# Interface mutations in a minibinder against a DUF4304 protein

The target is a DUF4304 domain-containing protein from Bacteroidales.

Target sequence: MALKIANKLSLHHHKQIAYKFLNHNNFLMVAGFCVEPNRFQSNTFSIRYFIQPLYIKFDYIDLSLGDVIGEWEYTEIDTSLDEICRVYNDKLSHLNSIIDVVNAVLNCQIRFYGSSVARTELFAYSYLVLNEYAQAIPFLTTLITLNDDDNKEWYSPIISSATHICKLIQHNNYAEVSDIMLLWQSYTRGKLGV

Starting binder sequence: SDEIARIFYRRVKATLKRLRDSDEGKRFSEGQRRHLHLLLSDPEQEAEMQRVGRRATQEELDRIPSMNFDELRDLLERMGFDLPFRVID

Backbone model:
Amino acid sequence: MALKIANKLSLHHHKQIAYKFLNHNNFLMVAGFCVEPNRFQSNTFSIRYFIQPLYIKFDYIDLSLGDVIGEWEYTEIDTSLDEICRVYNDKLSHLNSIIDVVNAVLNCQIRFYGSSVARTELFAYSYLVLNEYAQAIPFLTTLITLNDDDNKEWYSPIISSATHICKLIQHNNYAEVSDIMLLWQSYTRGKLGV
Amino acid sequence: SDEIARIFYRRVKATLKRLRDSDEGKRFSEGQRRHLHLLLSDPEQEAEMQRVGRRATQEELDRIPSMNFDELRDLLERMGFDLPFRVID
């Protein structure tokens, strides 16, 4: 199914995803579709559109930025492709850069339903990619000040990364910020196979 | 009801914690387990889980403690609460 979507829309294909790259100075997002067999009904599948910044260090497909398109029986593939094309044209085809995605989230044009921490990471690191260091600082500060005894060990890697980046910004070491984020992107790309 | 919503949330959270610490949880990375924990601890996501959980049947509530990851994920998604991550395979 993902290959059929990719061929229809001239997108890249890898396993369950069909996608395009959004590029800003070699920093990448993927924007596309994730296809999943329905675990409740073996004759059905579901499709989500999503956008994932690759410069945030993850080892999974993050569907937090996107939404469910629908669910179909495998006999309804052509109907599903028509709806996928409609959603692509409505939500994704006009996104050309990372700033388009940031603005779409700010204007509630694309749904974000991940954690508030994940939303903060999206803005913090996307503004850094855009060289908007002053705009990134409030979000980095929010990440640095995460403090919850129940969540302390879960926050530690997030706090550490944000603290390190913020210190580099304070010393005007912007090239090192970019180098670290490109290393994060290389990790994420390798894990996703994109 | 508010009581059903609270029981649903509490049982889902406890069951996900048990599964995370089990042999089944080993198929998830530390980053995936972190993402799941952050979602379950997020006030907006807690409120959303309680909202969908108000419609839980007694049969569903009784089954939650014994569910595996796939069963629990399927329940949550069927009720309208998505776990927003997937493994590339």

All structures and binding outcomes described here come from computation rather than measurement.

## 1. p.Ser29Ala

The mutation p.Ser29Ala is predicted to be harmless but brings no gain, so it is not kept. Ser29, in a binder loop, hydrogen-bonds to target Asp59. Alanine only rests against that residue, but the backbone of binder Gly31 picks up a hydrogen bond to it, which may compensate.

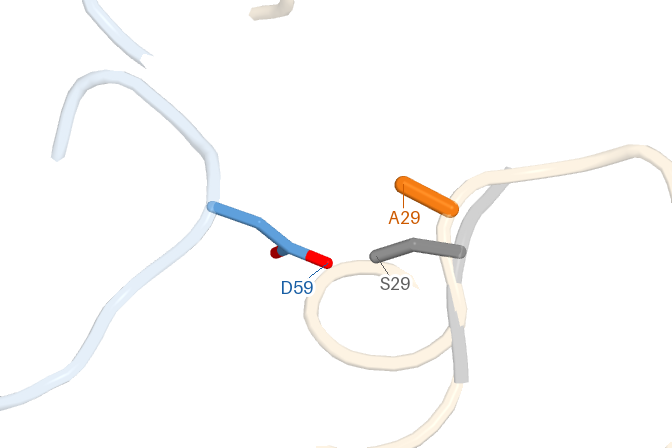
The p.Ser29Ala site beside target Asp59, with the old side chain gray, the new one orange and the target residue blue. Only one of the repeated predictions is pictured each time, with dashes for its possible hydrogen bonds; a bond that most other predictions lack is treated as absent in the text.

## 2. p.Gly31Ser

With p.Gly31Ser, the prediction is essentially unchanged, and glycine stays. In binder helix 3, Gly31 grazes target Tyr60, while serine brushes the target stretch from Lys57 to Tyr60. Binder Gln45 loses a hydrogen bond to the backbone of target Gly114. A small side chain seems to fit without contributing much.

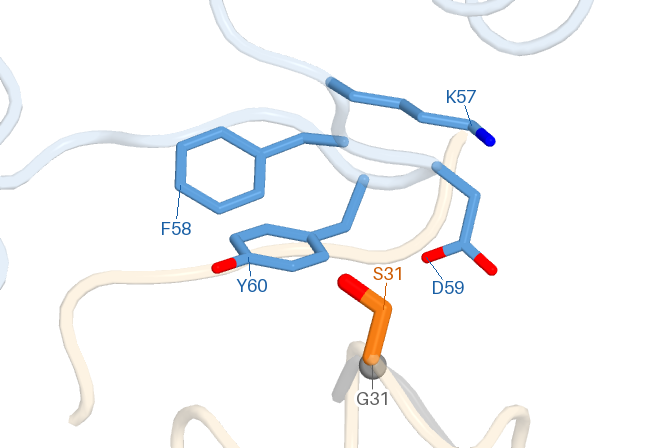
The p.Gly31Ser site with target Lys57, Phe58, Asp59 and Tyr60.

## 3. p.Asp74Met

The p.Asp74Met mutant comes out ahead in the prediction and becomes the working design. Asp74, in binder helix 6, lies against target Arg39 and Phe40, and methionine keeps the Phe40 contact. A flexible, nonpolar side chain is probably a better neighbor for this aromatic ring than a carboxylate, which is costly to shield from water.

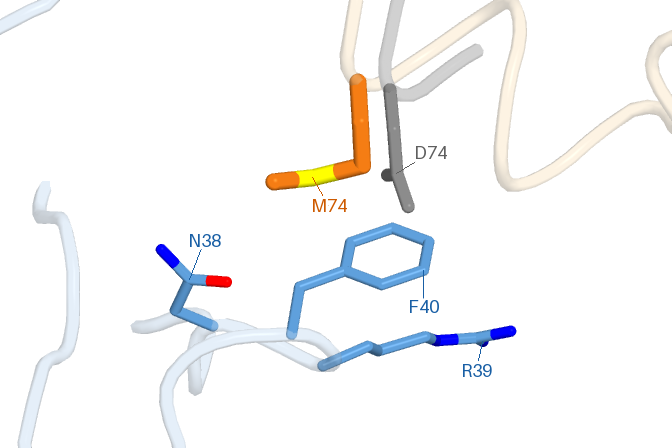
The p.Asp74Met site with target Asn38, Arg39 and Phe40.

## 4. p.Gly31Tyr

Introducing p.Gly31Tyr is expected to hurt, and the mutation is dropped. Where glycine hardly meets the target, tyrosine presses against target Lys57, Phe58, Asp59 and Tyr187. However, binder Arg34 loses its hydrogen bond to the backbone of target Trp154, and binder Leu38 and Leu39 lose some packing. The bulky ring may win its contacts at the expense of the rest of helix 3.

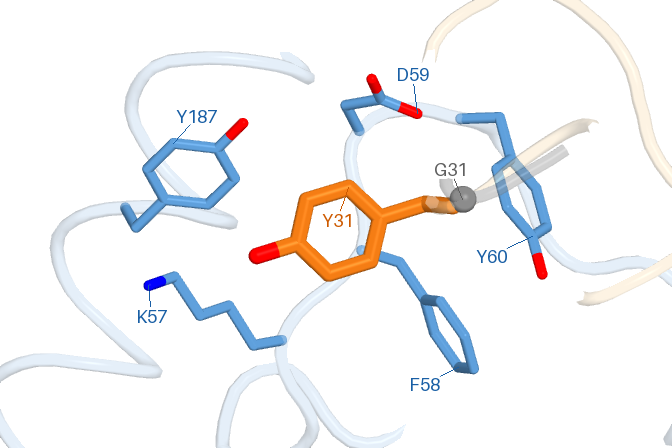
The p.Gly31Tyr site with target Lys57 through Tyr60 and Tyr187.

## 5. p.Arg34Asp

The p.Arg34Asp mutant is predicted to bind far worse, so arginine stays. From binder helix 3, Arg34 hydrogen-bonds to the backbone of target Trp154 and lies across target Trp154, Pro157 and Ile158. The mutant cannot be placed reliably, leaving its contacts unknown. Aspartate is short and cannot donate that hydrogen bond, so it plausibly fails at both jobs.

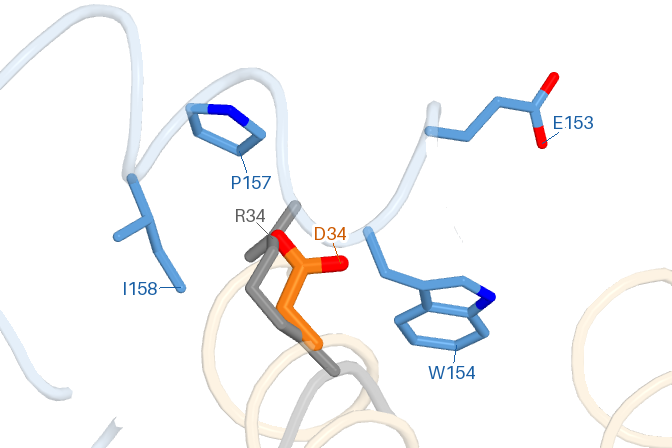
The p.Arg34Asp site with target Glu153, Trp154, Pro157 and Ile158.

## 6. p.Phe85Asn

In silico, p.Phe85Asn underperforms by a wide margin and is discarded. Both side chains at this binder loop position touch target Tyr60, but a small amide is probably a poor substitute for an aromatic ring. Binder Arg20 and Arg34 also lose contacts around target Trp154, suggesting that the phenylalanine helps seat the binder more broadly.

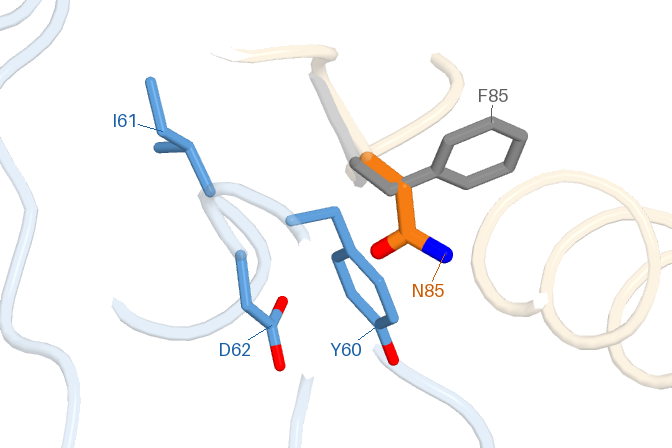
The p.Phe85Asn site with target Tyr60, Ile61 and Asp62.

## 7. p.Arg33Ile

The mutation p.Arg33Ile is predicted to be harmful and is not carried forward. Arg33, in binder helix 3, leans on target Trp154, and isoleucine reaches target Pro157 as well. Yet the binder shifts: its Gln32 leaves target Tyr60, and its Arg34 trades the backbone hydrogen bond with target Trp154 for a salt bridge to target Glu121. This rearrangement may cost more than the extra packing returns.

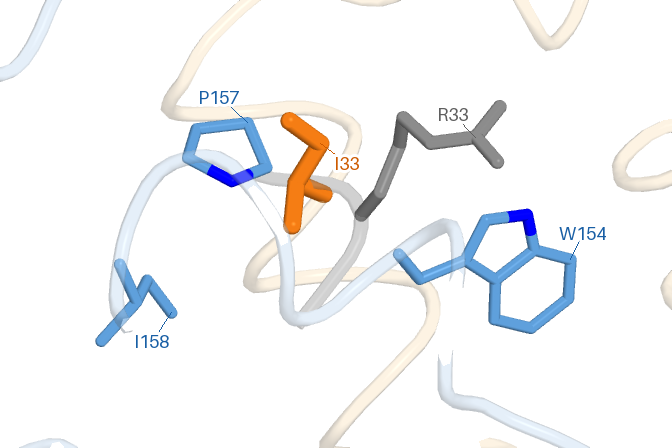
The p.Arg33Ile site with target Trp154, Pro157 and Ile158, with the old binder overlaid on the new pose.

## 8. p.Glu44His

The p.Glu44His mutant comes out behind in the prediction, so glutamate is retained. Glu44, in binder helix 4, forms a salt bridge with target Arg119, whereas the mostly neutral histidine finds no lasting partner. Losing the charge pair likely outweighs new hydrogen bonds from binder His37 and Ser41 to target Asn151.

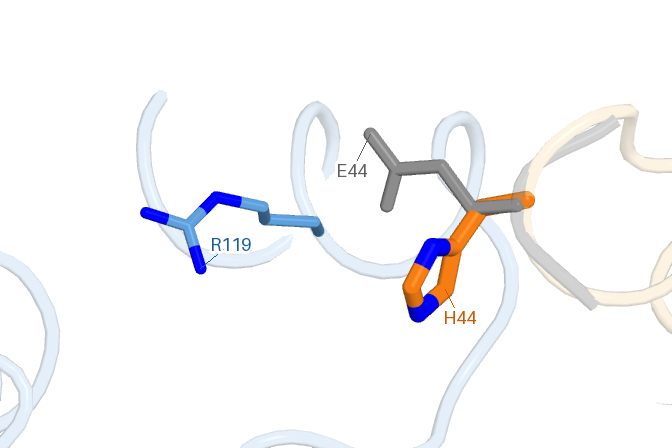
The p.Glu44His site with target Arg119.

## 9. p.Gly31Met, p.Asp70Glu, p.Arg73Lys and p.Asp89Glu

Together, p.Gly31Met, p.Asp70Glu, p.Arg73Lys and p.Asp89Glu are expected to hurt, and none is kept. Binder Met31 covers the same target patch as the earlier tyrosine. In binder helix 6, Glu70 preserves the salt bridge to target Arg39, but Lys73 loses the one arginine makes to target Glu36. The backbone of the binder's terminal Glu89 gains a hydrogen bond to target Gln16. Bulk at position 31 and the lost salt bridge are both plausible causes, but this mutant cannot separate them.

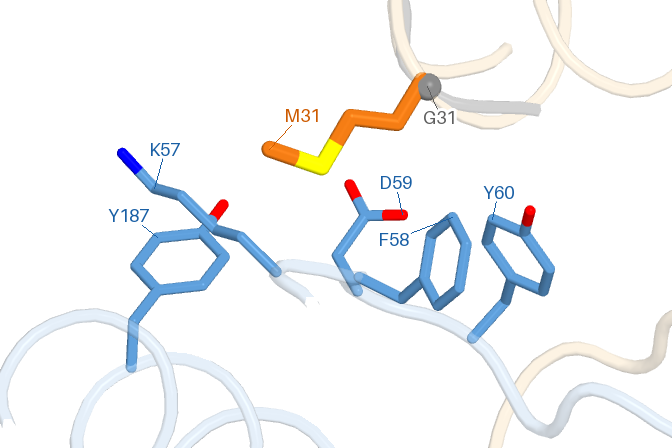
The p.Gly31Met site with target Lys57 through Tyr60 and Tyr187.

## 10. p.Pro84Gly

The mutation p.Pro84Gly is predicted to be helpful and joins Met74 in the working design. In the binder's terminal loop, glycine keeps the backbone-to-backbone hydrogen bond with target Leu63 but gives up proline's packing against target Ser64 and Tyr113. The contacts alone do not explain the gain; a more flexible backbone may let the loop settle with less strain.

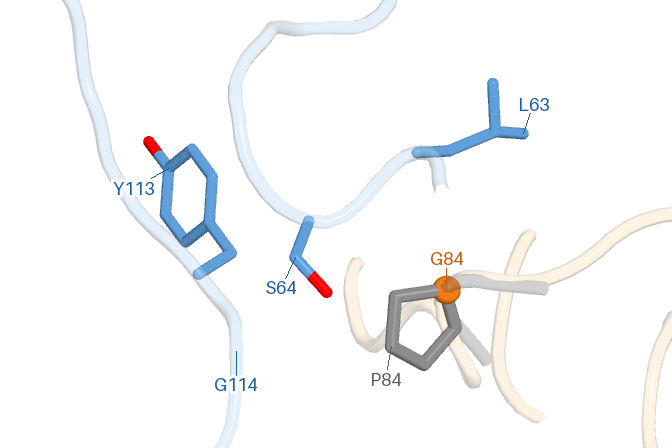
The p.Pro84Gly site with target Leu63, Ser64, Tyr113 and Gly114.

## 11. p.Gln32Met

The p.Gln32Met mutant outperforms the working design in silico and replaces it. From binder helix 3, both glutamine and methionine lie against target Tyr60. They have similar reach, but the less polar methionine may suit the ring better. Elsewhere, the backbone of binder Asp89 gains a hydrogen bond to target Gln16.

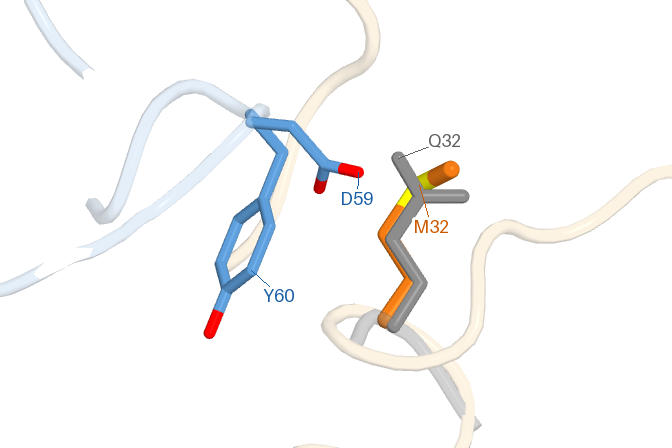
The p.Gln32Met site with target Asp59 and Tyr60.

## 12. p.Ile88Gln

The p.Ile88Gln mutant comes out level in the prediction, leaving the working design unchanged. Ile88, in the binder's terminal loop, nestles among target His14, Lys15, Ile61 and Leu192, while glutamine only skims target Gln16. Binder Arg86 also lets go of target Ile61. These contacts may be worth little, or a new backbone hydrogen bond from binder Gly31 to target Asp59 may offset their loss.

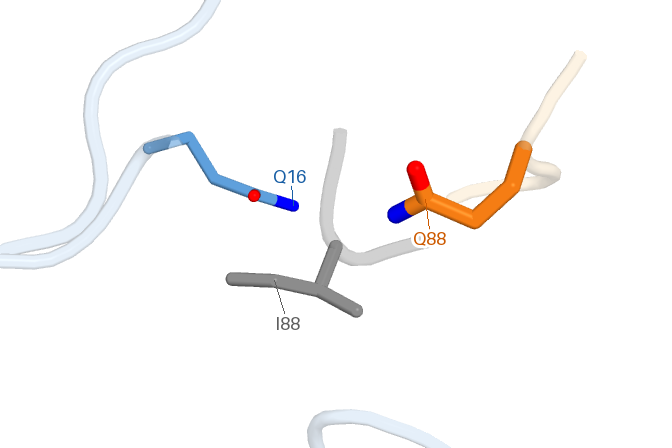
The p.Ile88Gln site with target Gln16, with the old binder overlaid on the new pose.

## 13. p.Asp89Tyr

The mutation p.Asp89Tyr is expected neither to help nor to hurt, and is not adopted. The binder's last residue keeps its backbone hydrogen bond to target Gln16. Its side chain exchanges a hydrogen bond with that glutamine for packing, and bonds to the backbone of target Val35. The trade appears to be even.

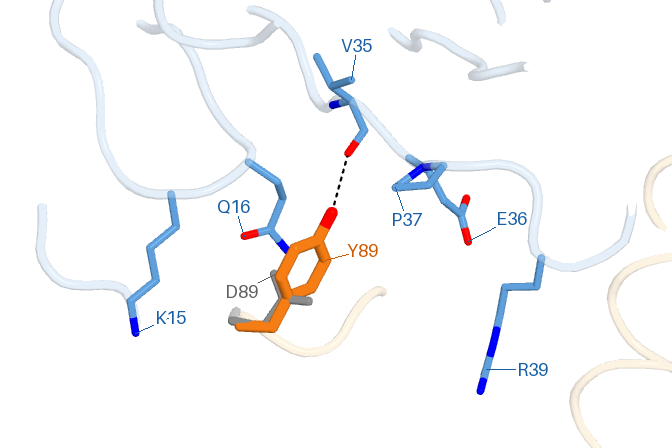
The p.Asp89Tyr site with target residues including Gln16 and Val35.

## 14. p.His35Val, p.Gln45Trp, p.Gly84Phe and p.Asp89Trp

The mutant combining p.His35Val, p.Gln45Trp, p.Gly84Phe and p.Asp89Trp is predicted to bind far worse and is set aside. Binder Val35, in helix 3, loses histidine's hydrogen bond and packing with target Tyr60. Binder Trp45, in helix 4, loses glutamine's hydrogen bonds to the backbone of target Tyr113 and Gly114, and binder Phe84 no longer pairs with target Leu63. The binder shifts, and its Trp89 meets target Arg39 and Arg48. Disrupting several anchors probably explains the drop, though no single mutation can be blamed.

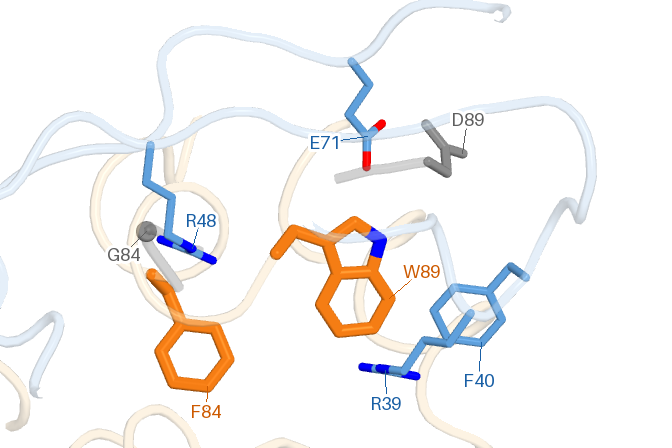
The p.Asp89Trp and p.Gly84Phe sites with target Arg39, Phe40, Arg48 and Glu71, with the old binder overlaid on the new pose.

## 15. p.Met32Gln, p.Ser41Asp, p.Met74Leu and p.Ile88Gln

With p.Met32Gln, p.Ser41Asp, p.Met74Leu and p.Ile88Gln, the mutant is predicted to bind better, and all four enter the working design. In binder helix 3, Gln32 still touches target Tyr60. Binder Ser41 has no steady partner, whereas Asp41 hydrogen-bonds to target Asn151, despite the nearby negative charge of target Asp148. Binder Leu74 meets target Asn38 and Phe40 more lightly than methionine does, and binder Gln88 again gives up isoleucine's packing.

Elsewhere, binder Arg78 gains a salt bridge to target Glu71, while binder Arg86 loses one to target Glu36. The new polar contacts may help, but the credit belongs to the set: in single mutants, the predictions prefer methionine at 32 and are indifferent to glutamine at 88.

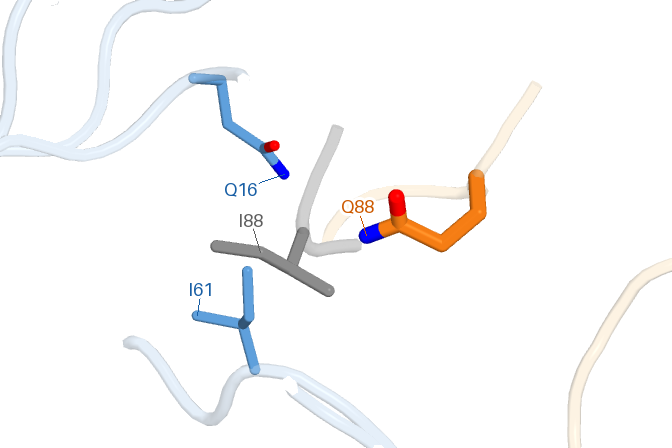
The p.Ile88Gln site with target Gln16 and Ile61, with the old binder overlaid on the new pose.

## 16. p.Glu30Arg, p.Asp42Asn, p.Leu74Tyr and p.Asp82Tyr

The combination of p.Glu30Arg, p.Asp42Asn, p.Leu74Tyr and p.Asp82Tyr comes out far behind in the prediction and is rejected. Binder position 30, in helix 3, stays at the fringe, and binder Tyr74 rests on target Phe40. In the binder's loops, Asn42 keeps a hydrogen bond to the side chain of target Ser116 but loses the one to its backbone, and Tyr82 replaces a salt bridge to target Arg48 with a hydrogen bond. Binder Arg34 and Glu44 also lose their hydrogen bond and salt bridge, respectively. Removing well-placed carboxylates may be responsible, but the effects are not isolated.

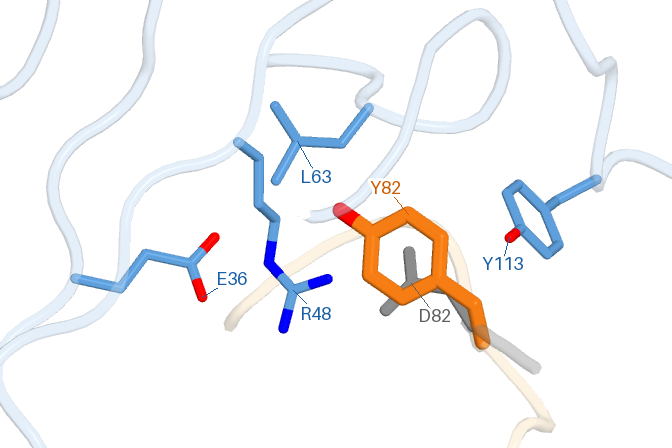
The p.Asp82Tyr site with target Glu36, Arg48, Leu63 and Tyr113.

## 17. p.Leu38Phe

The p.Leu38Phe mutant underperforms in silico, so leucine stays. Leu38, in binder helix 3, sits against target Val117 and Tyr155, and phenylalanine additionally reaches target Trp154 and Ile158. Meanwhile, binder Arg34 loses its packing with target Ile158, as does binder Gln45 with target Gly114. The larger ring may crowd a surface that is already well filled.

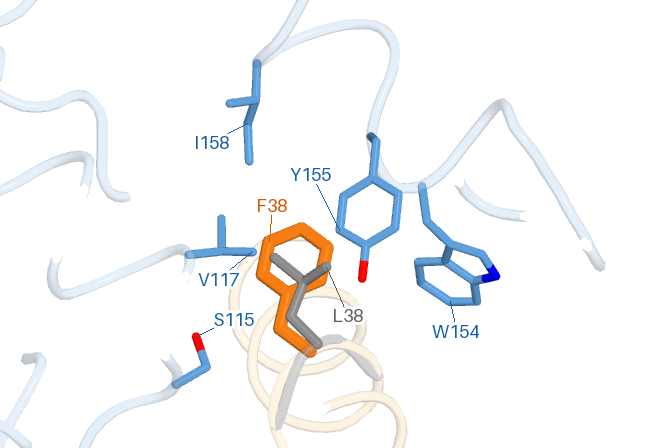
The p.Leu38Phe site with target Ser115, Val117, Trp154, Tyr155 and Ile158.

## The final design and what the target favors

The best design overall is mutant 15, predicted to bind far better than the start and with a confidently modelled interface. It carries p.Ser41Asp, p.Asp74Leu, p.Pro84Gly and p.Ile88Gln, with position 32 back at glutamine.

Final binder sequence: SDEIARIFYRRVKATLKRLRDSDEGKRFSEGQRRHLHLLLDDPEQEAEMQRVGRRATQEELDRIPSMNFDELRLLLERMGFDLGFRVQD

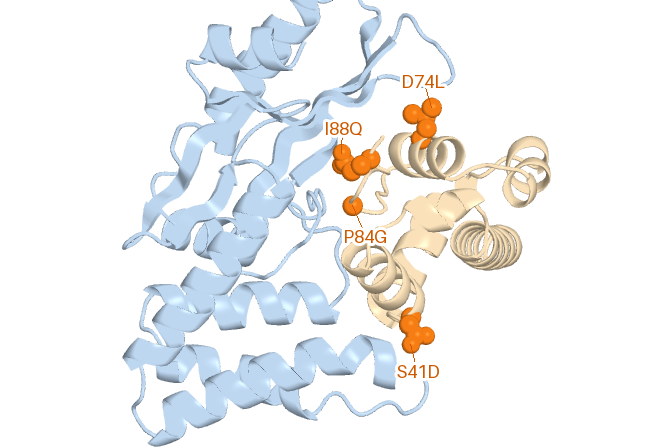
The whole final complex, with the target pale blue, the binder pale orange and side chains that differ from the start as orange spheres.

The predictions favor a binder that covers the target's aromatic patches without crowding them. Around target Trp154 and Tyr155, this means arginine at binder positions 33 and 34 and leucine at 38, with Arg34 supplying both packing and a hydrogen bond to the target backbone. Against target Tyr60, they strongly prefer phenylalanine to asparagine at binder position 85; methionine at 32 helps on its own, although the best design has glutamine. Beside target Phe40, they favor a nonpolar residue at binder position 74, with direct evidence only for methionine.

Among polar contacts, the predictions favor binder Glu44 opposite target Arg119, and binder Gly84 pairing with the backbone of target Leu63. Binder His35, Asp41, Asp42, Gln45, Arg73 and Asp82 make hydrogen bonds or salt bridges that look worth keeping, though they are tested only in combinations.

Binder positions 29, 88 and 89 tolerate the single mutations tried. The changes to avoid, by these predictions, are bulky side chains at 31 or 38, isoleucine at 33, removal of the charge at 44 and, above all, short polar replacements for Arg34 or Phe85.